Engineer: The target is large ribosomal RNA subunit accumulation protein YceD, from Halorhodospira.

Target sequence: MQALMLPDALAPDDFGAPSRAHEGTLALPTMPRLSPLLATQEGQVWARLEGGLDEAGRRVLEGRIEASVPLTCQRCLGVYHHQVAGAFRVVIVATEEEGEALPDELEPYVSGAAVRPLQVIEEEILLALPVVARHSGNDCGAPEHGAGVEREALSPFASLQGRVRRQADD

Starting minibinder: MSREERVEMARLLILKLLIIELLENFPKGKDEEHRKSFFKIMQNMLDQFGIPASKGNEKEFIKLAKIVLKELEKLQ

Predicted starting complex, target first:
Amino acid sequence: MQALMLPDALAPDDFGAPSRAHEGTLALPTMPRLSPLLATQEGQVWARLEGGLDEAGRRVLEGRIEASVPLTCQRCLGVYHHQVAGAFRVVIVATEEEGEALPDELEPYVSGAAVRPLQVIEEEILLALPVVARHSGNDCGAPEHGAGVEREALSPFASLQGRVRRQADD
Amino acid sequence: MSREERVEMARLLILKLLIIELLENFPKGKDEEHRKSFFKIMQNMLDQFGIPASKGNEKEFIKLAKIVLKELEKLQ
Repeated sequence: MQALMLPDALAPDDFGAPSRAHEGTLALPTMPRLSPLLATQEGQVWARLEGGLDEAGRRVLEGRIEASVPLTCQRCLGVYHHQVAGAFRVVIVATEEEGEALPDELEPYVSGAAVRPLQVIEEEILLALPVVARHSGNDCGAPEHGAGVEREALSPFASLQGRVRRQADD
Repeated sequence: MSREERVEMARLLILKLLIIELLENFPKGKDEEHRKSFFKIMQNMLDQFGIPASKGNEKEFIKLAKIVLKELEKLQ
């Protein structure tokens, strides 16, 4: 059975048994938190989202994304395309308190009346981006910055290690 | 609450590190292509913060970049 198109919003009725799939593409420049990080205002993400229920009757959103994200190489300042591919699973809750009550292995997603695919997908892209964006290896051809900066140690999650990790051991 | 905070922290840290790299590379007199990339990146970033983009005055861009960096450091 063919997946439905990505809607602007997933209402509670879109989470049922059997799960319902939505698939499509979104333009990267339309994502307000991601757009400032793009080297050029171009590109799109493909995503597939499945809304369903777990055994406890909780609403669960599972998804996969694939994107070629235009970023500025911090070594040469030229444009390169960073490949993002990932999967995620979140439990939809109405409040932070409900999220805190979930078992530790479940990741809460706090939302209002509806889940917005553009917002969820944007967040997964942001969590997958490298802190230091560079061409692979030395193929960008630019001379190394002369200060010997320790940029690899500046992972956005290095100081948060041990509590909650982006892309936890999937 | 932790997911939204993780997302915002990642975004702000990436922006901060990009600004630091641009500021470190610009004063070194890199070639014309690097200078053009610097201004383009800074204009896009300033537009996203609602700060009017300069029309290519490098001194003003550097001042604005330092101000934005200071503001980002307050948020972290």

All structures and outcomes are computed rather than measured, with each effect judged by comparing predicted interfaces.

What happens when the binder has phenylalanine in place of Leu13, valine in place of Ile41 and methionine in place of Gln48?

Analyst: The predicted effect is negative. In the starting design, Leu13 on the first helix rests against the target's Val131 and Pro156. On the second helix, Ile41 grazes target Thr72 and Gln48 lies against target Pro36. The mutant cannot be placed reliably, and no single mutation can take the blame. The starting design remains the current lead.

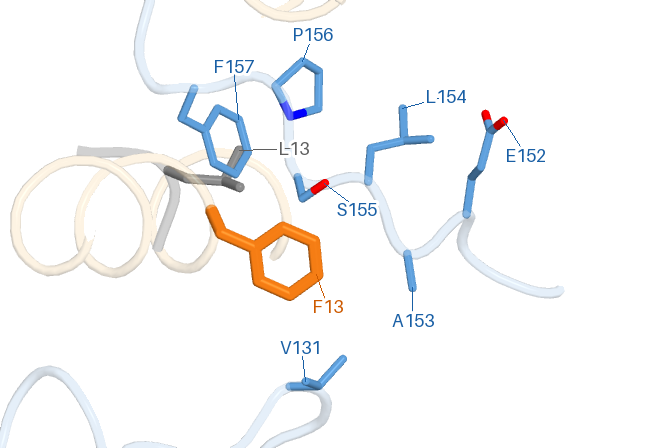
Phenylalanine (orange) in place of Leu13 (gray), with target residues in blue, including Val131, Leu154 and Pro156. Only one of the repeated predictions is pictured each time, with dashes for its possible hydrogen bonds; the discussion ignores those that don't recur across predictions.

Engineer: What about valine in place of Arg6?

Analyst: Predicted binding is much weaker. Arg6, on the first helix, forms a salt bridge with the target's Glu107. The mutant has no dependable binding geometry, but a short, neutral valine cannot supply that charge pairing, which is a likely cause.

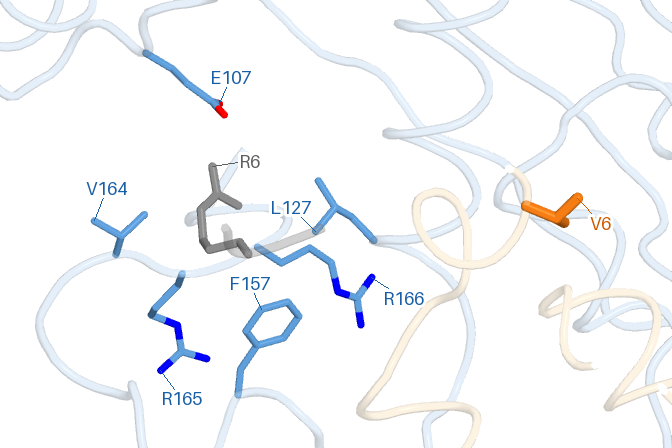
Valine in place of Arg6, overlaid on the earlier pose, with target residues including Glu107 and Leu127.

Engineer: And methionine in place of Arg3?

Analyst: It comes out far behind in the prediction. Arg3, near the start of the first helix, forms salt bridges with the target's Glu107, Glu123 and Glu124 and leans on its Tyr109. Where the mutant sits is uncertain. Methionine is long and flexible but uncharged, which suggests that this acidic patch needs the positive charge.

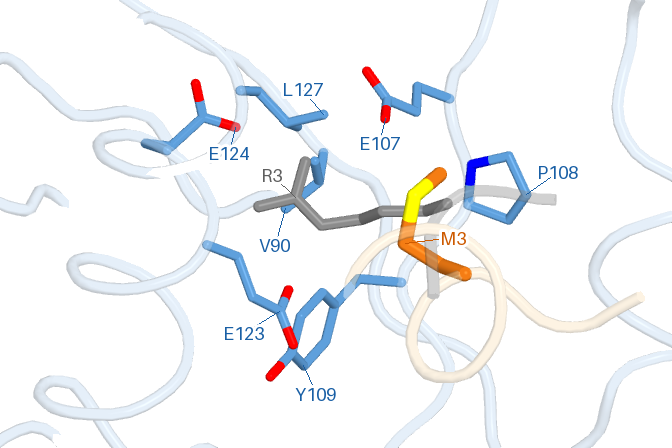
Methionine in place of Arg3, overlaid on the earlier pose, with target residues including Glu107, Tyr109, Glu123 and Glu124.

Engineer: How does tryptophan in place of Glu24 fare?

Analyst: It is disfavored by the calculation. Glu24, late in the first helix, only brushes the target's Val149 and Arg151. The mutant yields no trustworthy complex, and such faint original contacts do not explain the loss.

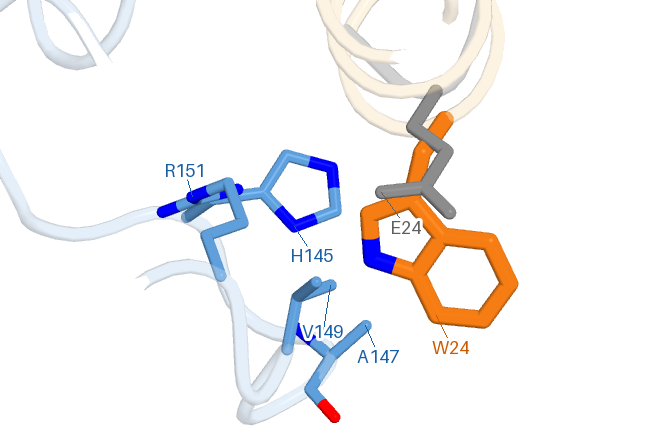
Tryptophan in place of Glu24, overlaid on the earlier pose, with target His145, Ala147, Val149 and Arg151.

Engineer: Suppose we combine proline in place of Arg3 with arginine in place of Leu13.

Analyst: The pair is predicted to be very damaging, with no reliable placement on the target. Proline cannot form Arg3's salt bridges, while arginine brings a charge to where Leu13 meets the target's nonpolar Val131 and Pro156. Either could contribute, though losing Arg3 is already costly in the methionine mutant.

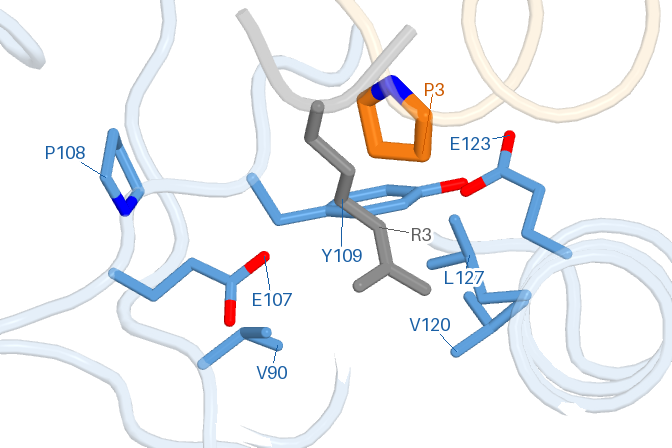
Proline in place of Arg3, overlaid on the earlier pose, with target residues including Glu107, Tyr109 and Glu123.

Engineer: What does serine in place of Asn25 do?

Analyst: It is predicted to be tolerated, with about the same result as the current lead. Asn25, at the end of the first helix, touches the target's Leu77 and His145, whereas the shorter serine finds no lasting partner. The binder shifts, and its Leu17 leaves target Leu154. Those contacts seem to matter little in this design. Without a gain, Asn25 stays.

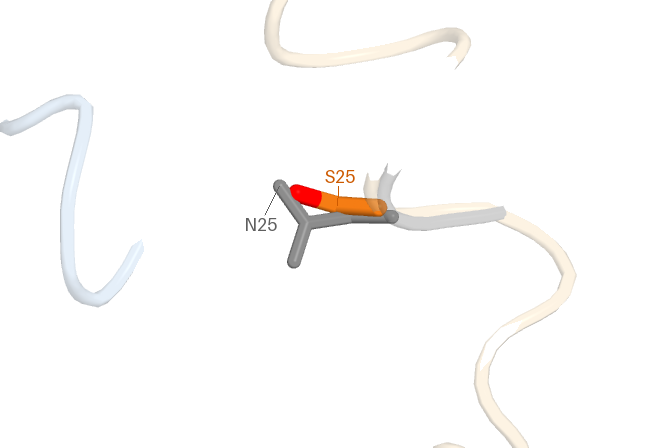
Serine in place of Asn25, with the old binder overlaid on the new pose and no target residue near enough to draw.

Engineer: And glutamate in place of Arg3?

Analyst: The predicted effect is strongly negative. The mutant's contacts cannot be read with confidence, but the target glutamates that pair with Arg3 would be expected to repel another acid.

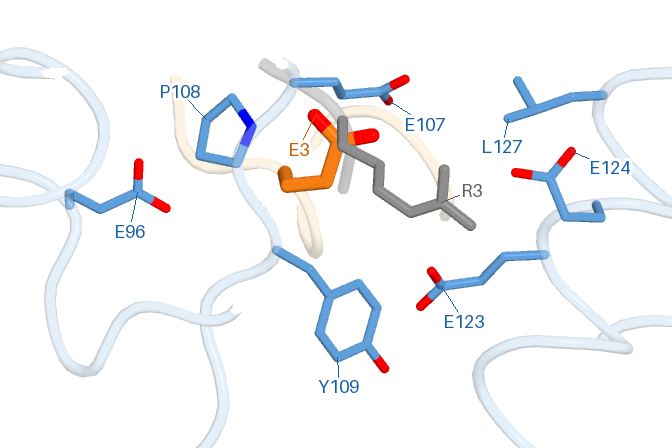
Glutamate in place of Arg3, overlaid on the earlier pose, with target residues including Glu96, Glu107, Glu123 and Glu124.

Engineer: What about isoleucine in place of Arg3, valine in place of Ser37 and tryptophan in place of Gln48?

Analyst: That mutant falls far behind in the prediction and has no clear binding position. Ser37, on the second helix, has no stable target contact to lose, while Gln48 lies against target Pro36. Removing Arg3's salt bridges may be explanation enough, but the mutations' effects cannot be separated.

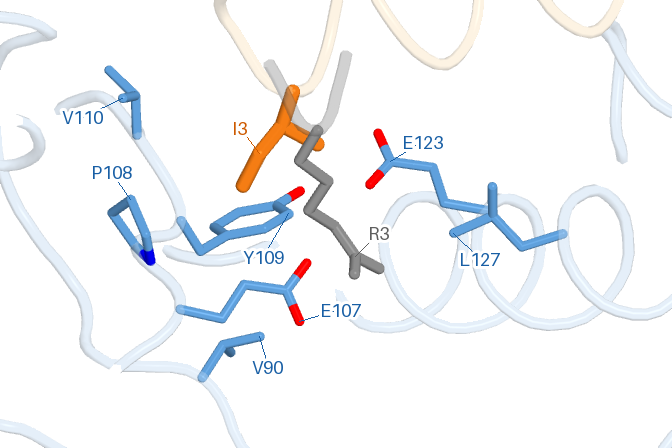
Isoleucine in place of Arg3, overlaid on the earlier pose, with target residues including Glu107, Tyr109 and Glu123.

Engineer: How about glycine in place of Gln48?

Analyst: Predicted binding is stronger, and this mutant becomes the current lead. Glutamine rests on the target's Pro36, whereas glycine only skims that residue and target Arg165. The binder repositions: its Arg11 gains a hydrogen bond to the backbone of target Arg33 and contact with target Leu126, and its Leu18 reaches target Gln74. Meanwhile, binder Leu15 leaves target Leu37, and binder Leu17 leaves target Leu154. Removing the side chain may let the first helix settle more favorably.

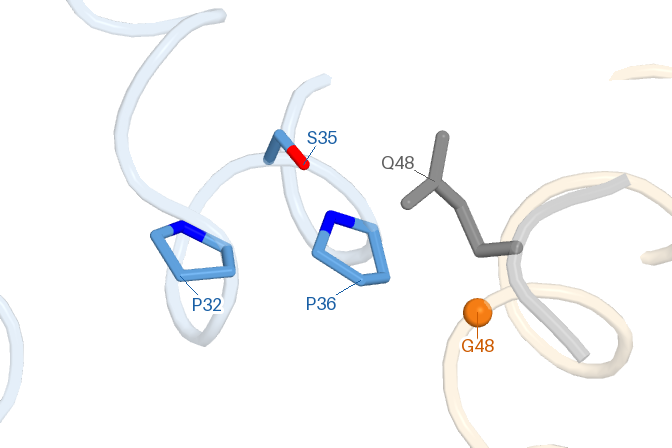
Glycine in place of Gln48, with target Pro32, Ser35 and Pro36.

Engineer: With Gly48 carried forward, what does leucine in place of Arg3 do?

Analyst: It is heavily disfavored by the calculation, so Arg3 stays. No convincing arrangement emerges for the mutant. Leucine could in principle lie against the target's Tyr109, but nonpolar bulk apparently cannot replace the salt bridges to the surrounding glutamates.

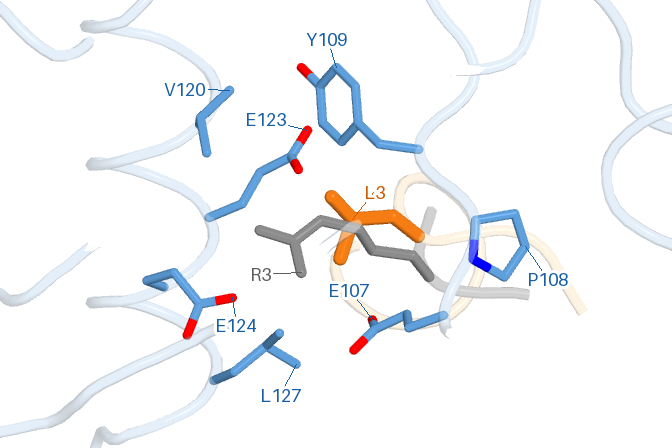
Leucine in place of Arg3, overlaid on the earlier pose, with target residues including Glu107, Tyr109, Glu123 and Glu124.

Engineer: And arginine in place of Ile41?

Analyst: It comes out far ahead in the prediction and becomes the current lead. Isoleucine scarcely reaches the target's Ala39 and Thr72. Arginine lies against target Ala39 and Val79, and hydrogen bonds to target Thr72 and the backbone of target Leu77. Its long stem and polar tip probably suit a site that offers both nonpolar surface and hydrogen bond acceptors. As the binder adjusts, its Leu18 gains contact with target Thr72 and its Met45 loses target Pro36.

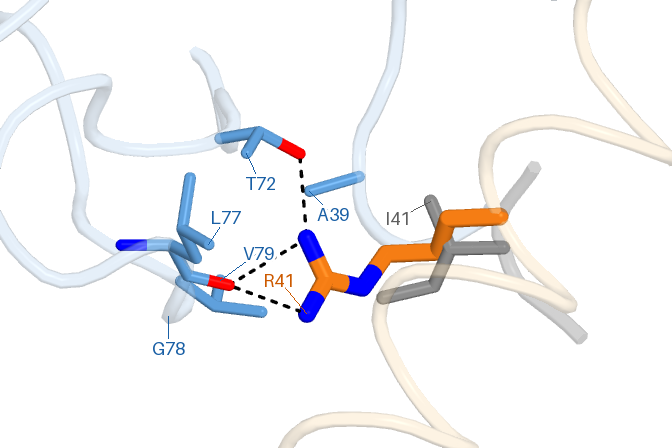
Arginine in place of Ile41, with target Ala39, Thr72, Leu77, Gly78 and Val79.

Engineer: What happens with glutamine in place of Leu17 and histidine in place of Leu18?

Analyst: The predicted effect is positive, and both are carried forward. They sit midway along the first helix, and the binder moves again. Gln17 keeps leucine's contact with target Val131 and adds Val132. Leu18 touches the target's Thr72 and Gln74, while His18 gives up the former but both touches and hydrogen bonds to the latter. Histidine plausibly suits that polar amide better, though neither mutation can be credited alone.

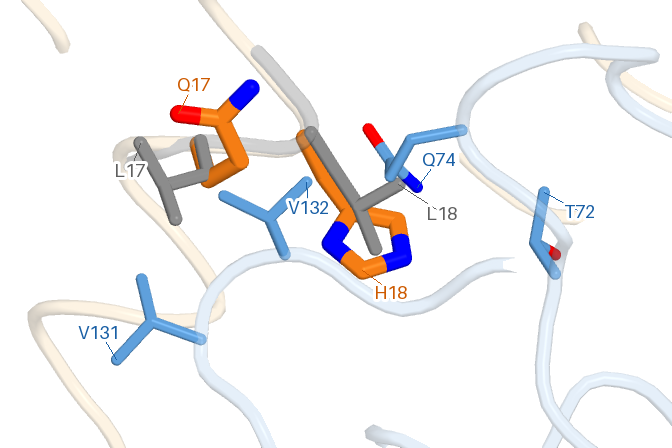
Glutamine in place of Leu17 and histidine in place of Leu18, with the old binder overlaid on the new pose, beside target Thr72, Gln74, Val131 and Val132.

Engineer: How does phenylalanine in place of Leu22 compare?

Analyst: Predicted binding is essentially unchanged. Neither side chain at this first-helix position engages the target consistently, which probably explains it. The current lead keeps Leu22.

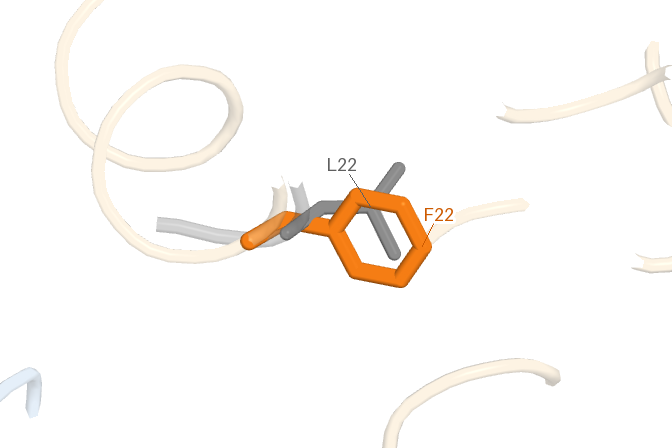
Phenylalanine in place of Leu22, with no target residue near enough to draw.

Engineer: And isoleucine in place of Gly29?

Analyst: The calculation favors it, and Ile29 joins the current lead. Gly29, in the loop between the helices, has no persistent target contact. Isoleucine rests against the target's Leu77 as the binder shifts, so added hydrophobic packing is the likely benefit.

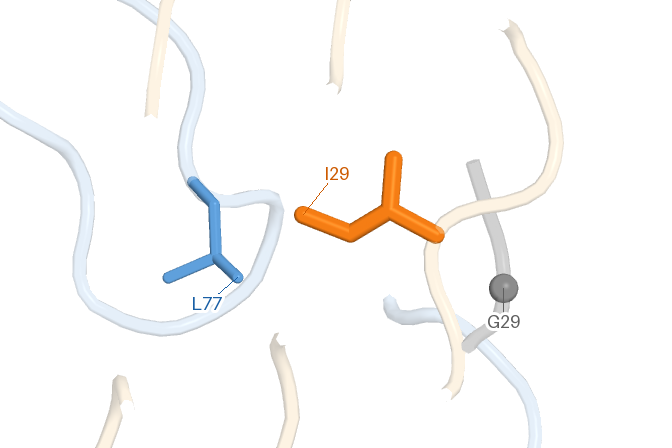
Isoleucine in place of Gly29, with the old binder overlaid on the new pose, beside target Leu77.

Engineer: What about glutamate in place of Ile14, aspartate in place of Glu21 and tryptophan in place of Phe49?

Analyst: Predicted binding is far weaker, and none is kept. Glu14, on the first helix, still meets the target's Leu37 and Leu129, but a charge against those leucines is probably costly. Asp21 retains contact with target Gln74. On the second helix, Phe49 sits against target Pro36 and Leu37, which tryptophan only grazes. The binder shifts, bringing its Asn25 onto target Leu77, while its Leu13 and Gln17 lose target Val131 and Gln17 also loses target Val132. The blame cannot be assigned to one mutation.

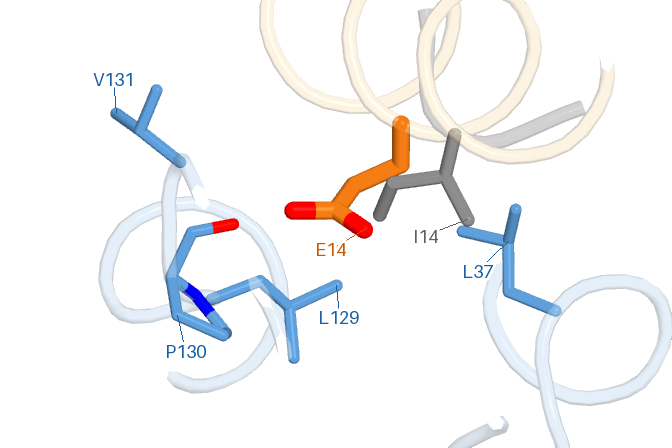
Glutamate in place of Ile14, with target Leu37, Leu129, Pro130 and Val131.

Engineer: And glycine in place of Glu21, phenylalanine in place of Leu22 and valine in place of Phe38?

Analyst: The combination is predicted to be advantageous and becomes the current lead. Glu21, on the first helix, lies against target Gln74, whereas Gly21 and Phe22 only brush the target's Gln74 and Leu77. On the second helix, Val38 keeps phenylalanine's contact with target Leu77 but not with Thr72.

With the binder repositioned, its Asn25 hydrogen bonds to the backbone of target Gln74 and touches target Leu77. Binder Leu13 loses target Val131, binder Gln17 loses a contact with target Gln74, and binder His34 loses its hydrogen bond to the target's Leu77 backbone. Smaller side chains may allow a closer fit around Asn25. Phe22 alone is neutral in an earlier design, but each mutation's share here is unknown.

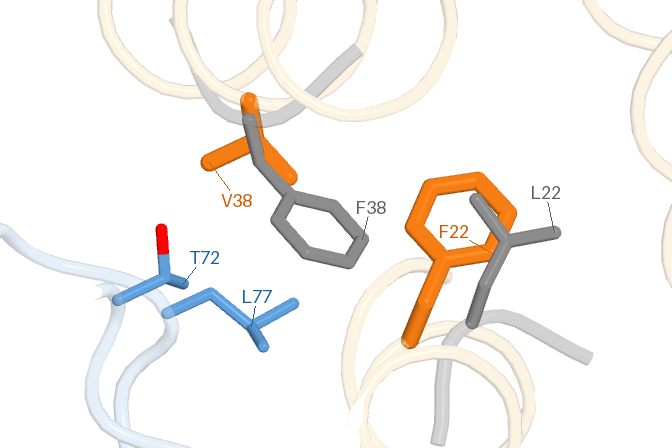
Valine in place of Phe38 and phenylalanine in place of Leu22, with target Thr72 and Leu77.

Engineer: Which design is best overall?

Analyst: That last mutant, which comes out far ahead of the start in the prediction and has a confidently modelled interface. It carries Gln17, His18, Gly21, Phe22, Ile29, Val38, Arg41 and Gly48.

Final sequence: MSREERVEMARLLILKQHIIGFLENFPKIKDEEHRKSVFKRMQNMLDGFGIPASKGNEKEFIKLAKIVLKELEKLQ

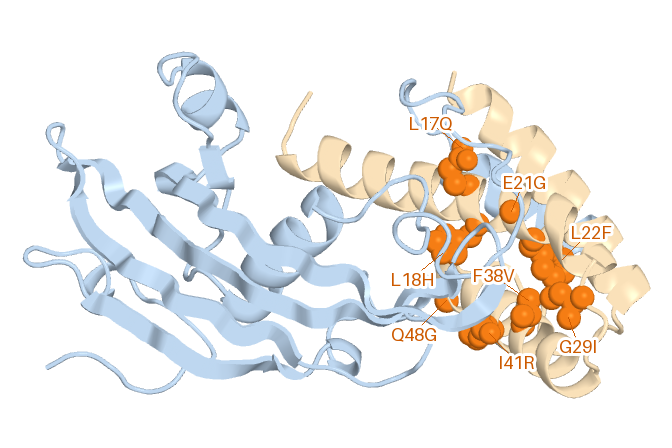
The whole final complex, with the target pale blue, the binder pale orange and side chains that differ from the start as orange spheres.

Engineer: So what does this target want from a binder?

Analyst: The predictions favor arginine at binder positions 3 and 6, facing the target's acidic patch of Glu107, Glu123 and Glu124. They also strongly favor arginine at position 41, where it can hydrogen bond to target Thr72 and the Leu77 backbone.

Elsewhere, the favored design matches nonpolar surfaces. Binder Val7 meets target Leu126 and Leu127, binder Ile14, Met45 and Phe49 gather around target Leu37, and binder Ile29 and Val38 cover target Leu77. Polar side chains supply hydrogen bonds: binder His18 and Asn25 to target Gln74, and binder Arg11 and His34 to the target backbone at Arg33 and Cys76, respectively. Glycine is favored at position 48, and smaller residues at 21 and 38 are favored as part of a combination.

The predictions argue against neutral or acidic replacements for Arg3, valine at position 6 and tryptophan at 24. An acid at 14 and tryptophan at 49 are also suspect, though that evidence comes only from a combined mutant.